The target was a Cna B-type domain-containing protein from Bacilli.

Target sequence: ANGKEIVYTVTENAVEGYTTTYDKYNITNSYTPGQTSLTVTKAWDDKDNQDGKRPEAIQVQLYANDQKSGEVVTLTAANKWTHTWTGLAKKANKKDIVYTVKEVSKVEGYTTTVGTVENGNVTITNTYKPSTTSIKVNKVWKDKDNQDGLRPTSITINLLADGEVVKTETITPNADGDWSHTFTDLPEY

Starting nanobody, numbered sequentially along the chain: DVQLVESGGGLVQPGGSLRLSCAASGFTFSDYNMGWFRQAPGKEREFIGAIDKDDDTTYYAVSEKGRFTISRDNSKNTLYLQMNSLRPEDTAVYYCAADNRDTIHPKGLSDADYWGQGTLVTVSS

Predicted starting complex, target first:
């Protein structure tokens, strides 16, 4: 009619999550992947740095599933022991990516626990076990094997730290006749 | 042959404690992350926690934090699970698992290379 050719065009019903573009009869669907973030916080369970052994810095590596993701980050008091990764992909191969963190610096005297990710937050906790030592005391009698019968049945000893009495113990002999005592769990510092 | 053998399970009253052991052989124990799982009847296997091969960093499922403690002794090739304040819902077969990945997946070692045969823990009055 009127000599006009029929004009054909194409459309696609919307596909959720996709942006559709057209070039003549070519249809292209483009997808923008969802993103997430993760914040790591270092917590110290060391009685407010009681022994002064808390390091000035620790280092954390982000993992996406089993693979390192990005550079090691450094946590310090200056950045309030925290870091946030943004723009992280939510999924790979149609499955949620599981993000984990690992403290890669070694911190002597601490044990490390990593919590689960909750609302994009994960906490690494270092728990300090204070250094302890022990001292064994051995008492020797030079009384010709108690010749005069004056040896007491017990003695009291004092342990002094820097000249101040910190422990007192009453000692009796064991079954073998040894007069000894071990003070344990003594602070080393 | 690789073997993981759990022990220490049994009957315990609510509020009680148990210590589970997992003896490992047939691989270099210190090269593997180790983890604990449990499976109650009719339920899927549930991650409890794990310990990292590199520095003994521990990871726990949220629901178990504070009651359970994971440790390992590389000189004895043994993994431990200390369970305190036990409840009837902790009744399950407990399994240990091992893999050598670079990091521990937060949902645990569900695809671990090696698994034990399990030890039964029953919490009942």
């Amino acid at each position: 009619a009127n000599g006009k050719e029929i004009v054909y065009t194409v459309t696609e019903n919307a596909v959720e999550g996709y942006t559709t573009t057209y070039d003549k009869y070519n249809i292209t669907n483009s997808y923008t992947p969802g993103q997430t973030s993760l914040t790591v916080t270092k917590a110290w369970d060391d009685k407010d740095n009681q022994d002064g052994k808390r390091p000035e810095a620790i280092q954390v590596q982000l993992y996406a599933n089993d693979q390192k993701s990005g550079e090691v980050v450094t946590l310090t008091a200056a950045n309030k022991w925290t870091h946030t990764w943004t723009g992280l992909a939510k999924k790979a191969n149609k499955k949620d990516i599981v993000y984990t963190v690992k403290e890669v610096s070694k911190v002597e005297g601490y044990t490390t626990t990593v919590g689960t990710v909750e609302n994009g937050n994960v906490t690494i906790t270092n728990t300090y076990k204070p250094s302890t030592t022990s001292i064994k005391v051995n008492k020797v009698w030079k009384d010709k094997d108690n010749q005069d019968g004056l040896r007491p049945t017990s003695i009291t000893i004092n342990l002094l730290a820097d000249g101040e009495v910190v422990k007192t113990e009453t000692i009796t002999p064991n079954a073998d006749g040894d007069w000894s005592h071990t003070f344990t769990d003594l602070p080393e510092y | 042959d690789v073997q993981l053998v759990e022990s220490g399970g049994g009957l315990v009253q609510p509020g009680g404690s148990l210590r589970l052991s997992c003896a490992a052989s047939g691989f270099t124990f210190s090269d593997y992350n180790m983890g604990w799982f449990r499976q109650a009847p009719g339920k899927e296997r549930e991650f409890i926690g794990a310990i990292d091969k590199d520095d003994d960093t521990t990871y726990y499922a949220v629901s178990e934090k504070g009651r359970f403690t994971i440790s390992r002794d590389n000189s004895k090739n043994t993994l431990y699970l200390q369970m305190n304040s036990l409840r009837p819902e902790d009744t399950a077969v407990y399994y240990c698992a091992a893999d050598n990945r670079d990091t521990i997946h937060p949902k645990g070692l569900s695809d671990a290379d090696y698994w034990g045969q399990g030890t039964l823990v029953t919490v009942s009055s």

All structures and binding outcomes here were predicted in silico rather than measured.

Our model estimated that P106F left binding essentially unchanged. The binder's P106, in CDR3, had rested against target V98, whereas phenylalanine found no lasting partner. Binder H105 picked up a contact with target N65. The starting design remained the running best.

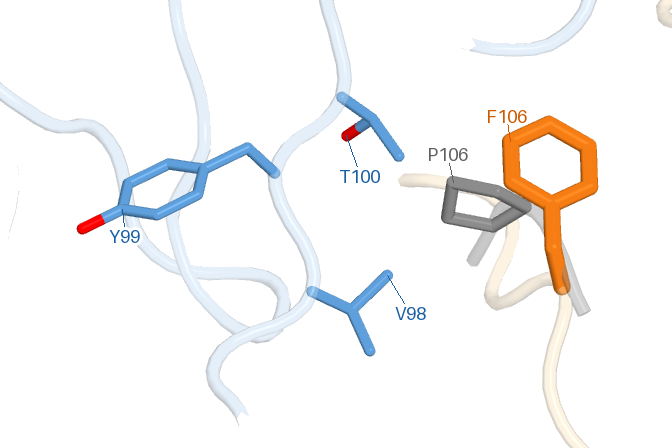
P106F beside target V98, Y99 and T100, with the old side chain gray, the new one orange and target residues blue. Dashes in these pictures mark polar contacts in a single prediction; the text counts only contacts that most of the models share.

Engineered into the running best, D102I tightened predicted binding. This CDR3 residue kept its backbone hydrogen bond to target K102, added another to D66, and packed against target Y63 and D66. Next door, binder T103 gained hydrogen bonds to target D66 and T100. Removing a negative charge near the acidic D66 probably let the loop settle closer. The edit was carried forward.

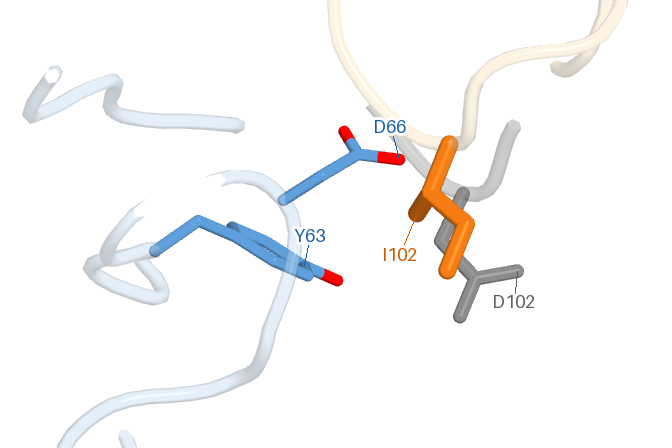
D102I with target Y63 and D66.

Logged R101L. Predicted affinity for the target: maintained. The CDR3 arginine had only grazed target D66, so its charge was probably contributing little. Leucine packed against that residue, and binder T103 gained contact with target K102, but the edit was not kept.

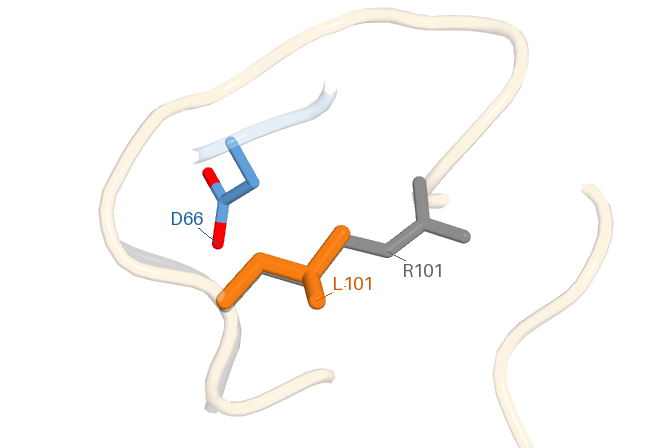
R101L beside target D66.

In silico, the T57L variant's affinity declined sharply relative to the running best. The binder's T57, in CDR2, had sat against target T112. The leucine design could not be placed reliably on the target, so its contacts offered no explanation. Threonine stayed.

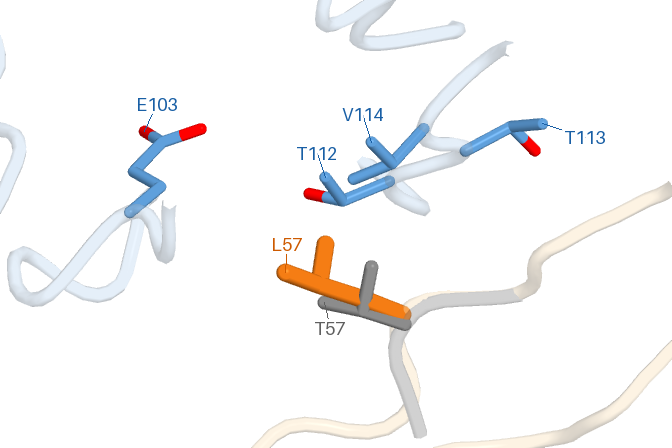
T57L laid onto the earlier design's pose, near target E103, T112, T113 and V114.

Our model estimated that T58I/P106T boosted binding. In CDR2, isoleucine gave up threonine's side-chain hydrogen bonds to target T112 and T113 but kept the backbone pairing with T112 and V114. Binder framework residue Y60 added its own backbone bond to V114, extending the pairing along this target strand. Binder position 106 had no stable contact before or after. This design alone could not separate the edits, and both entered the running best.

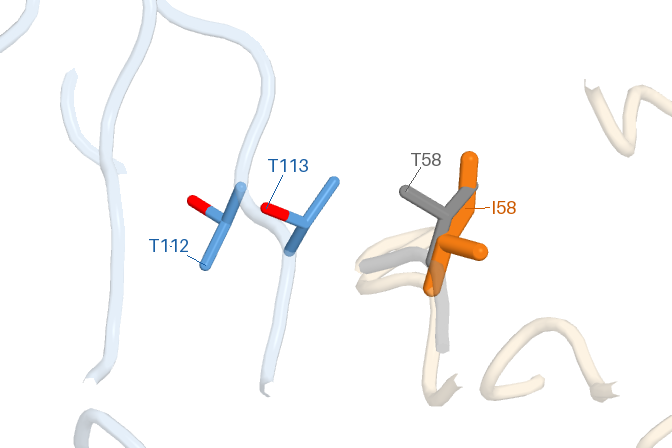
T58I alongside target T112 and T113.

Engineered into the running best, the reversion I58T loosened predicted binding. Threonine recovered its hydrogen bonds to target T112 and T113, and binder T106 touched target V117, but the backbone bond between binder Y60 and target V114 disappeared. This suggested that isoleucine had contributed to the preceding gain, perhaps by favoring the longer pairing in that setting. I58 was retained.

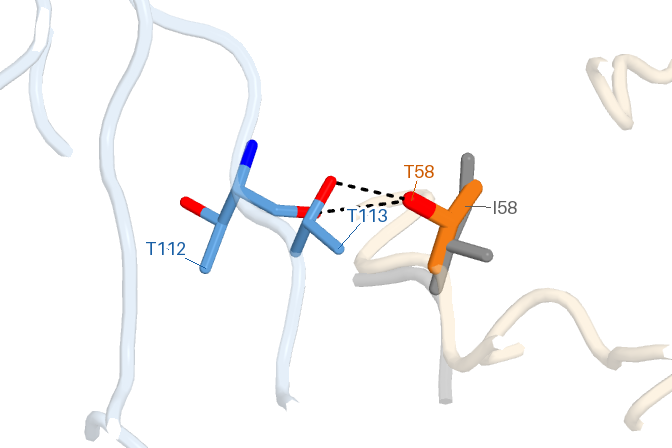
I58T alongside target T112 and T113.

Logged G108Y. Predicted affinity for the target: improved. Where the CDR3 glycine had made no lasting contact, tyrosine packed against target D66 and V98 and hydrogen-bonded to the D66 backbone. Its ring and hydroxyl appeared to suit a patch offering both a nonpolar surface and an exposed backbone group. Although binder K53 now lay close to the similarly charged target K102, this design became the running best.

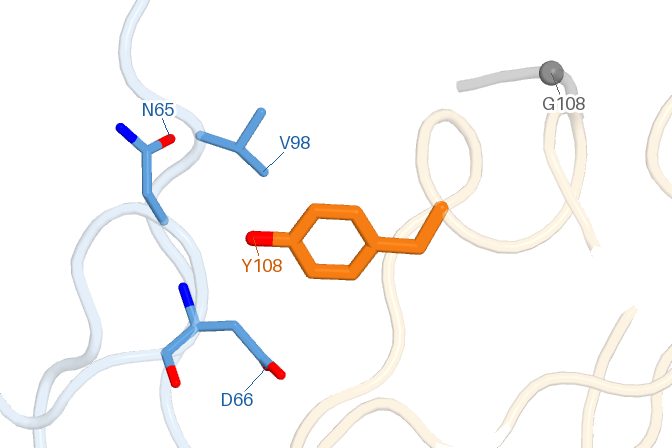
G108Y near target N65, D66 and V98, with the old binder laid onto the new pose.

In silico, the I58T variant's affinity, now with Y108 present, was on par with the running best. Threonine again bonded to target T112 and T113, while binder Y60 exchanged its backbone bond to target V114 for packing against T113. The contacts did not explain why the reversion was tolerated this time, though a better anchored CDR3 may have made position 58 matter less. I58 stayed.

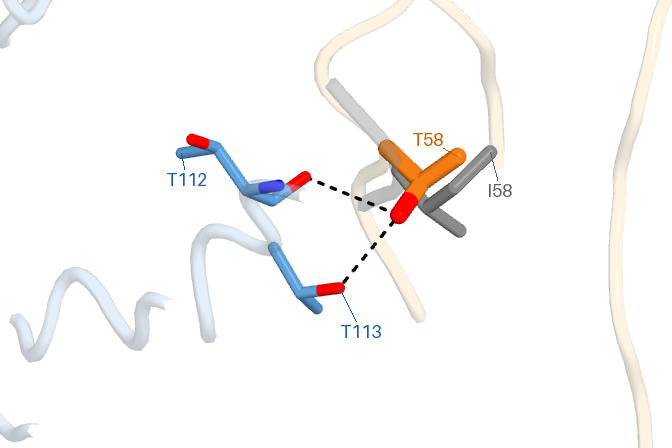
I58T with target T112 and T113.

Our model estimated that T103H greatly diminished binding. The CDR3 threonine had nestled among target Y63, T100 and K102, its hydroxyl bonding to D66 and T100. Histidine kept a bond to T100 but lost the side-chain bond to D66 and the packing against K102. Binder R101 also left target D66, and binder I102 lost its backbone bond to target K102. The larger ring probably displaced the loop, and new contacts elsewhere did not compensate. The edit was dropped.

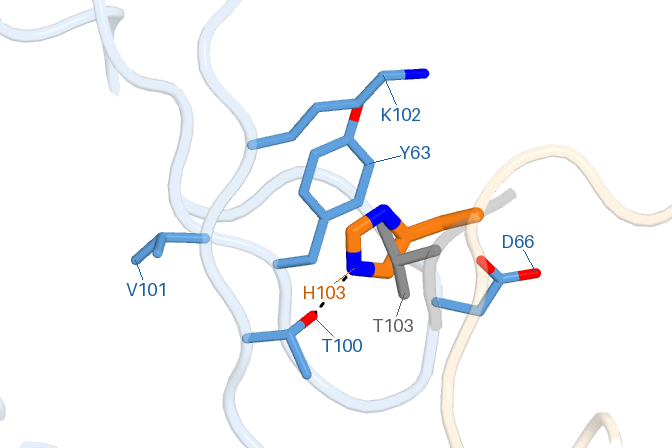
T103H among target Y63, D66, T100, V101 and K102.

Engineered into the running best, D56R preserved predicted binding. Either side chain at this CDR2 position merely brushed target T112, which probably explained why reversing the charge mattered so little. Binder Y60 gained packing along target T113, V114 and G115 without evident benefit, and the running best was unchanged.

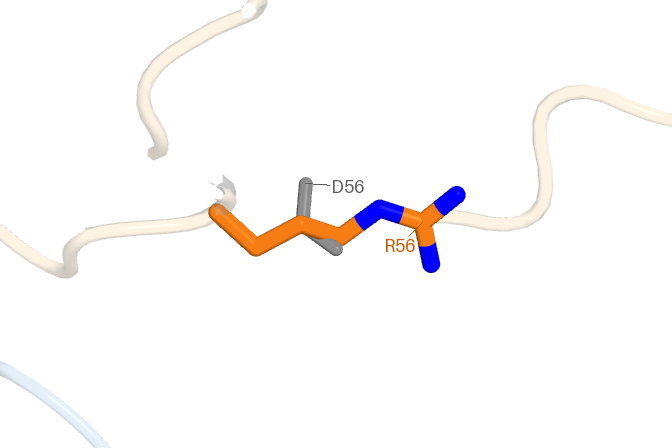
D56R, with no target residue close enough to be drawn.

Logged I102N/Y108L. Predicted affinity for the target: worsened. Asparagine kept the backbone bonds at binder position 102 and added a bond to the target D66 backbone, but lost contact with target Y63. Leucine at 108 still reached target V98 but no longer held D66. Binder T103 also lost packing against target T100 and K102. Either CDR3 edit could have been responsible, and neither was kept.

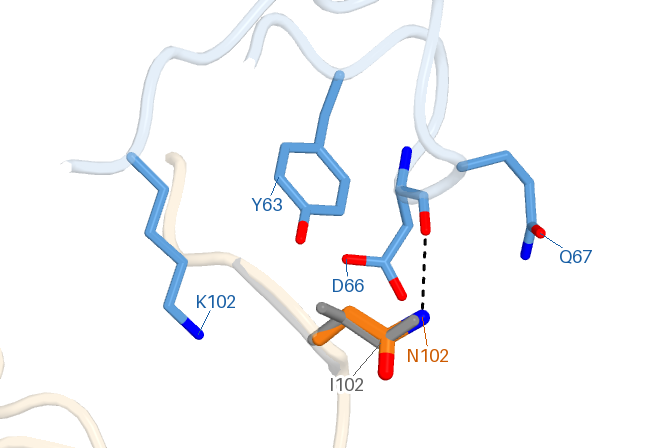
I102N with target Y63, D66, Q67 and K102.

In silico, the H105F variant's affinity fell far below that of the running best. Like the CDR3 histidine, phenylalanine lay against target V98 and T100, and it also reached V117, while binder T103 lost its packing against T100. These small shifts did not account for so large a drop. The site may have preferred a smaller, more polar ring, and H105 was retained.

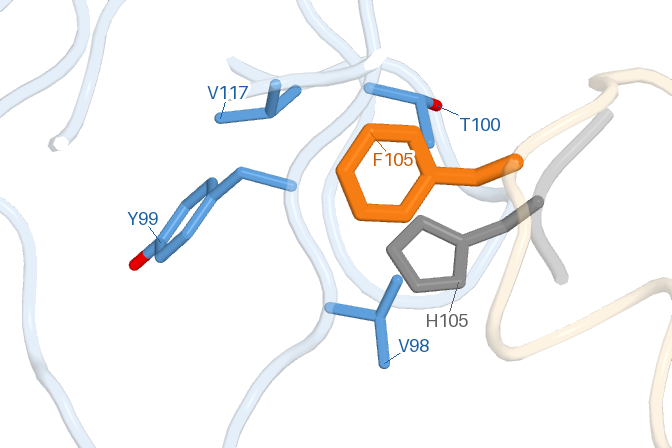
H105F among target V98, Y99, T100 and V117.

Our model estimated that Y108E diminished binding. Glutamate lost tyrosine's packing and hydrogen bond at target D66 and only skimmed V98, while binder H105 lost contact with target T100. A flexible, negative side chain was probably a poor match for a patch made of an aspartate and a valine. Y108 stayed.

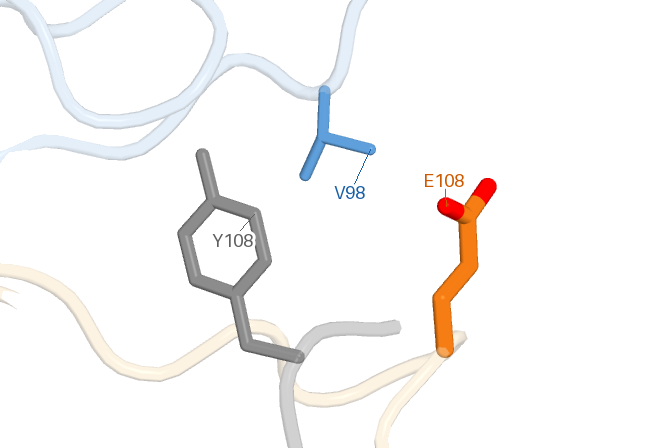
Y108E near target V98, with the old binder laid onto the new pose.

Engineered into the running best on its own, I102N preserved predicted binding. Asparagine again traded packing against target Y63 for a hydrogen bond to the target D66 backbone. Since a neutral polar residue served about as well as isoleucine, the earlier gain from D102I probably owed much to removing the charge. The result also pointed to Y108L, alone or in combination, as the liability in I102N/Y108L. The running best kept I102.

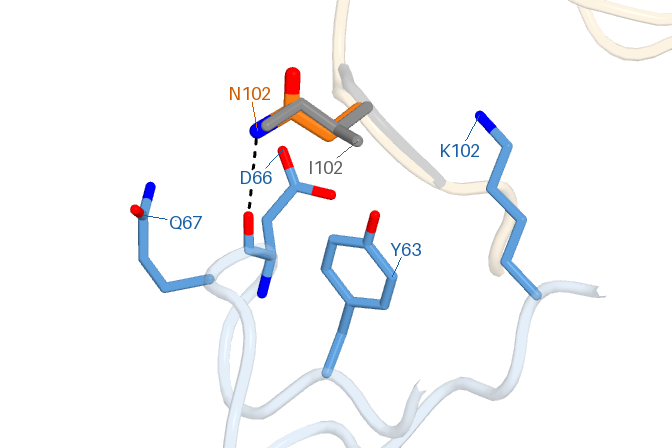
I102N beside target Y63, D66, Q67 and K102.

Logged T57S. Predicted affinity for the target: maintained. Serine rested against target T112 as the CDR2 threonine had, and no other contacts changed. Threonine's methyl group therefore seemed dispensable, but removing it brought no advantage and the edit was not adopted.

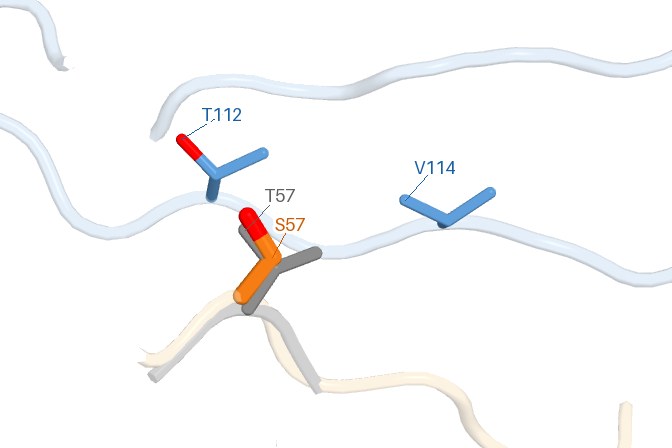
T57S with target T112 and V114.

In silico, the D52W variant's affinity declined steeply relative to the running best. The CDR2 aspartate had formed a salt bridge with target K102, whereas tryptophan only leaned on the lysine. Binder I102 also lost its backbone bond to that residue. The missing charge and the added bulk may both have disturbed a spot where CDR2 and CDR3 converged. D52 was retained.

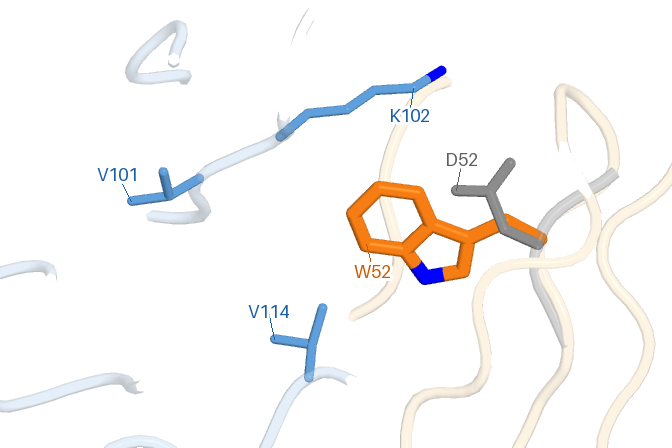
D52W near target V101, K102 and V114.

Our model estimated that T57I/Y108L severely diminished binding. Isoleucine in CDR2 still touched target T112 but lacked threonine's hydroxyl. Leucine in CDR3 again kept target V98 and gave up D66. The drop was larger than for I102N/Y108L, which, together with T57L, suggested that purely aliphatic side chains suited position 57 poorly, although T57I was not tested alone. Both edits were discarded.

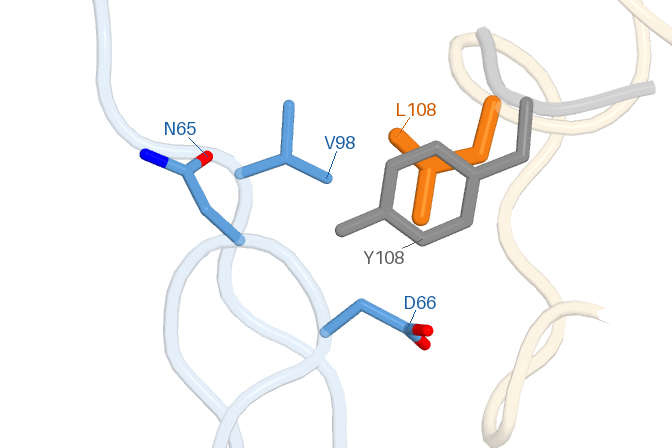
Y108L with target N65, D66 and V98.

Engineered into the running best, D55W/T57H preserved predicted binding. In CDR2, D55 had scarcely reached target E103 and K106, whereas tryptophan lay across target V104, S105 and K106. Histidine at 57 kept the contact with target T112, added E103 and hydrogen-bonded to the S105 backbone. However, the salt bridge between binder D52 and target K102 was lost, so gains and losses may have cancelled. Neither edit was carried forward.

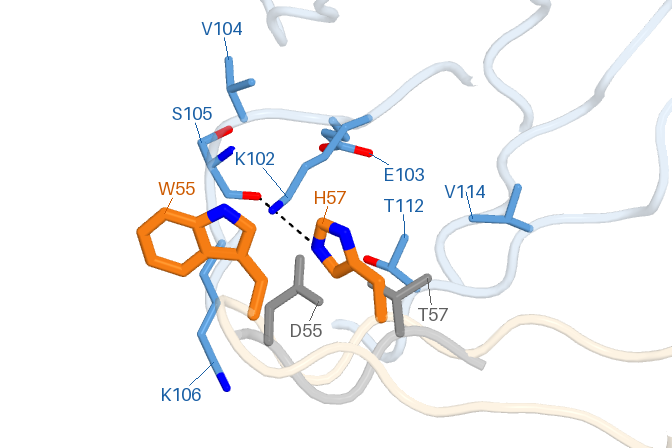
D55W/T57H near target K102, E103, V104, S105, K106, T112 and V114.

The best design overall carried T58I/D102I/P106T/G108Y. It was predicted to bind far better than the starting nanobody, with moderate confidence in the modelled interface.

Final sequence: DVQLVESGGGLVQPGGSLRLSCAASGFTFSDYNMGWFRQAPGKEREFIGAIDKDDDTIYYAVSEKGRFTISRDNSKNTLYLQMNSLRPEDTAVYYCAADNRITIHTKYLSDADYWGQGTLVTVSS

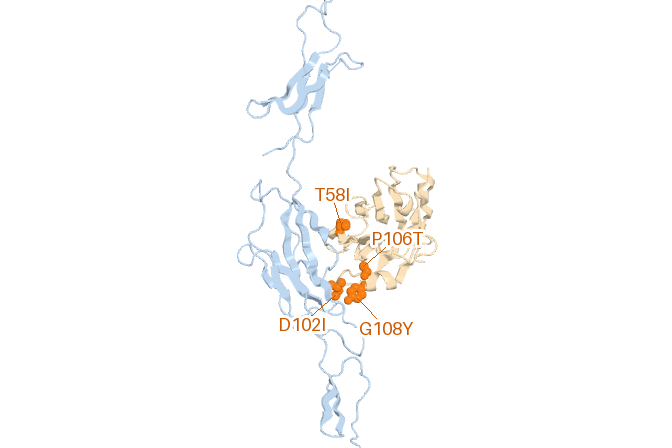
The whole final complex, with the target pale blue, the binder pale orange and side chains that differ from the start as orange spheres.

Taken together, the predictions favored a binder that paired its backbone with the target strand at T112 and V114, through binder positions 58 and 60, and met target K102 with the acidic D52 and D54. Isoleucine at binder position 58 beat threonine before Y108 was present and matched it afterwards. Position 57 did well with side chains capable of hydrogen bonding: threonine, serine or, alongside D55W, histidine.

In CDR3, the predictions favored an uncharged residue at 102 beside target D66, a compact threonine at 103 bonding to target D66 and T100, histidine at 105 against target V98 and T100, and tyrosine at 108 spanning target D66 and V98. Binder positions 56, 101 and 106 tolerated the edits tried. The predictions argued against tryptophan at binder position 52, leucine and probably isoleucine at 57, histidine at 103, phenylalanine at 105, and acidic residues at 102 or 108.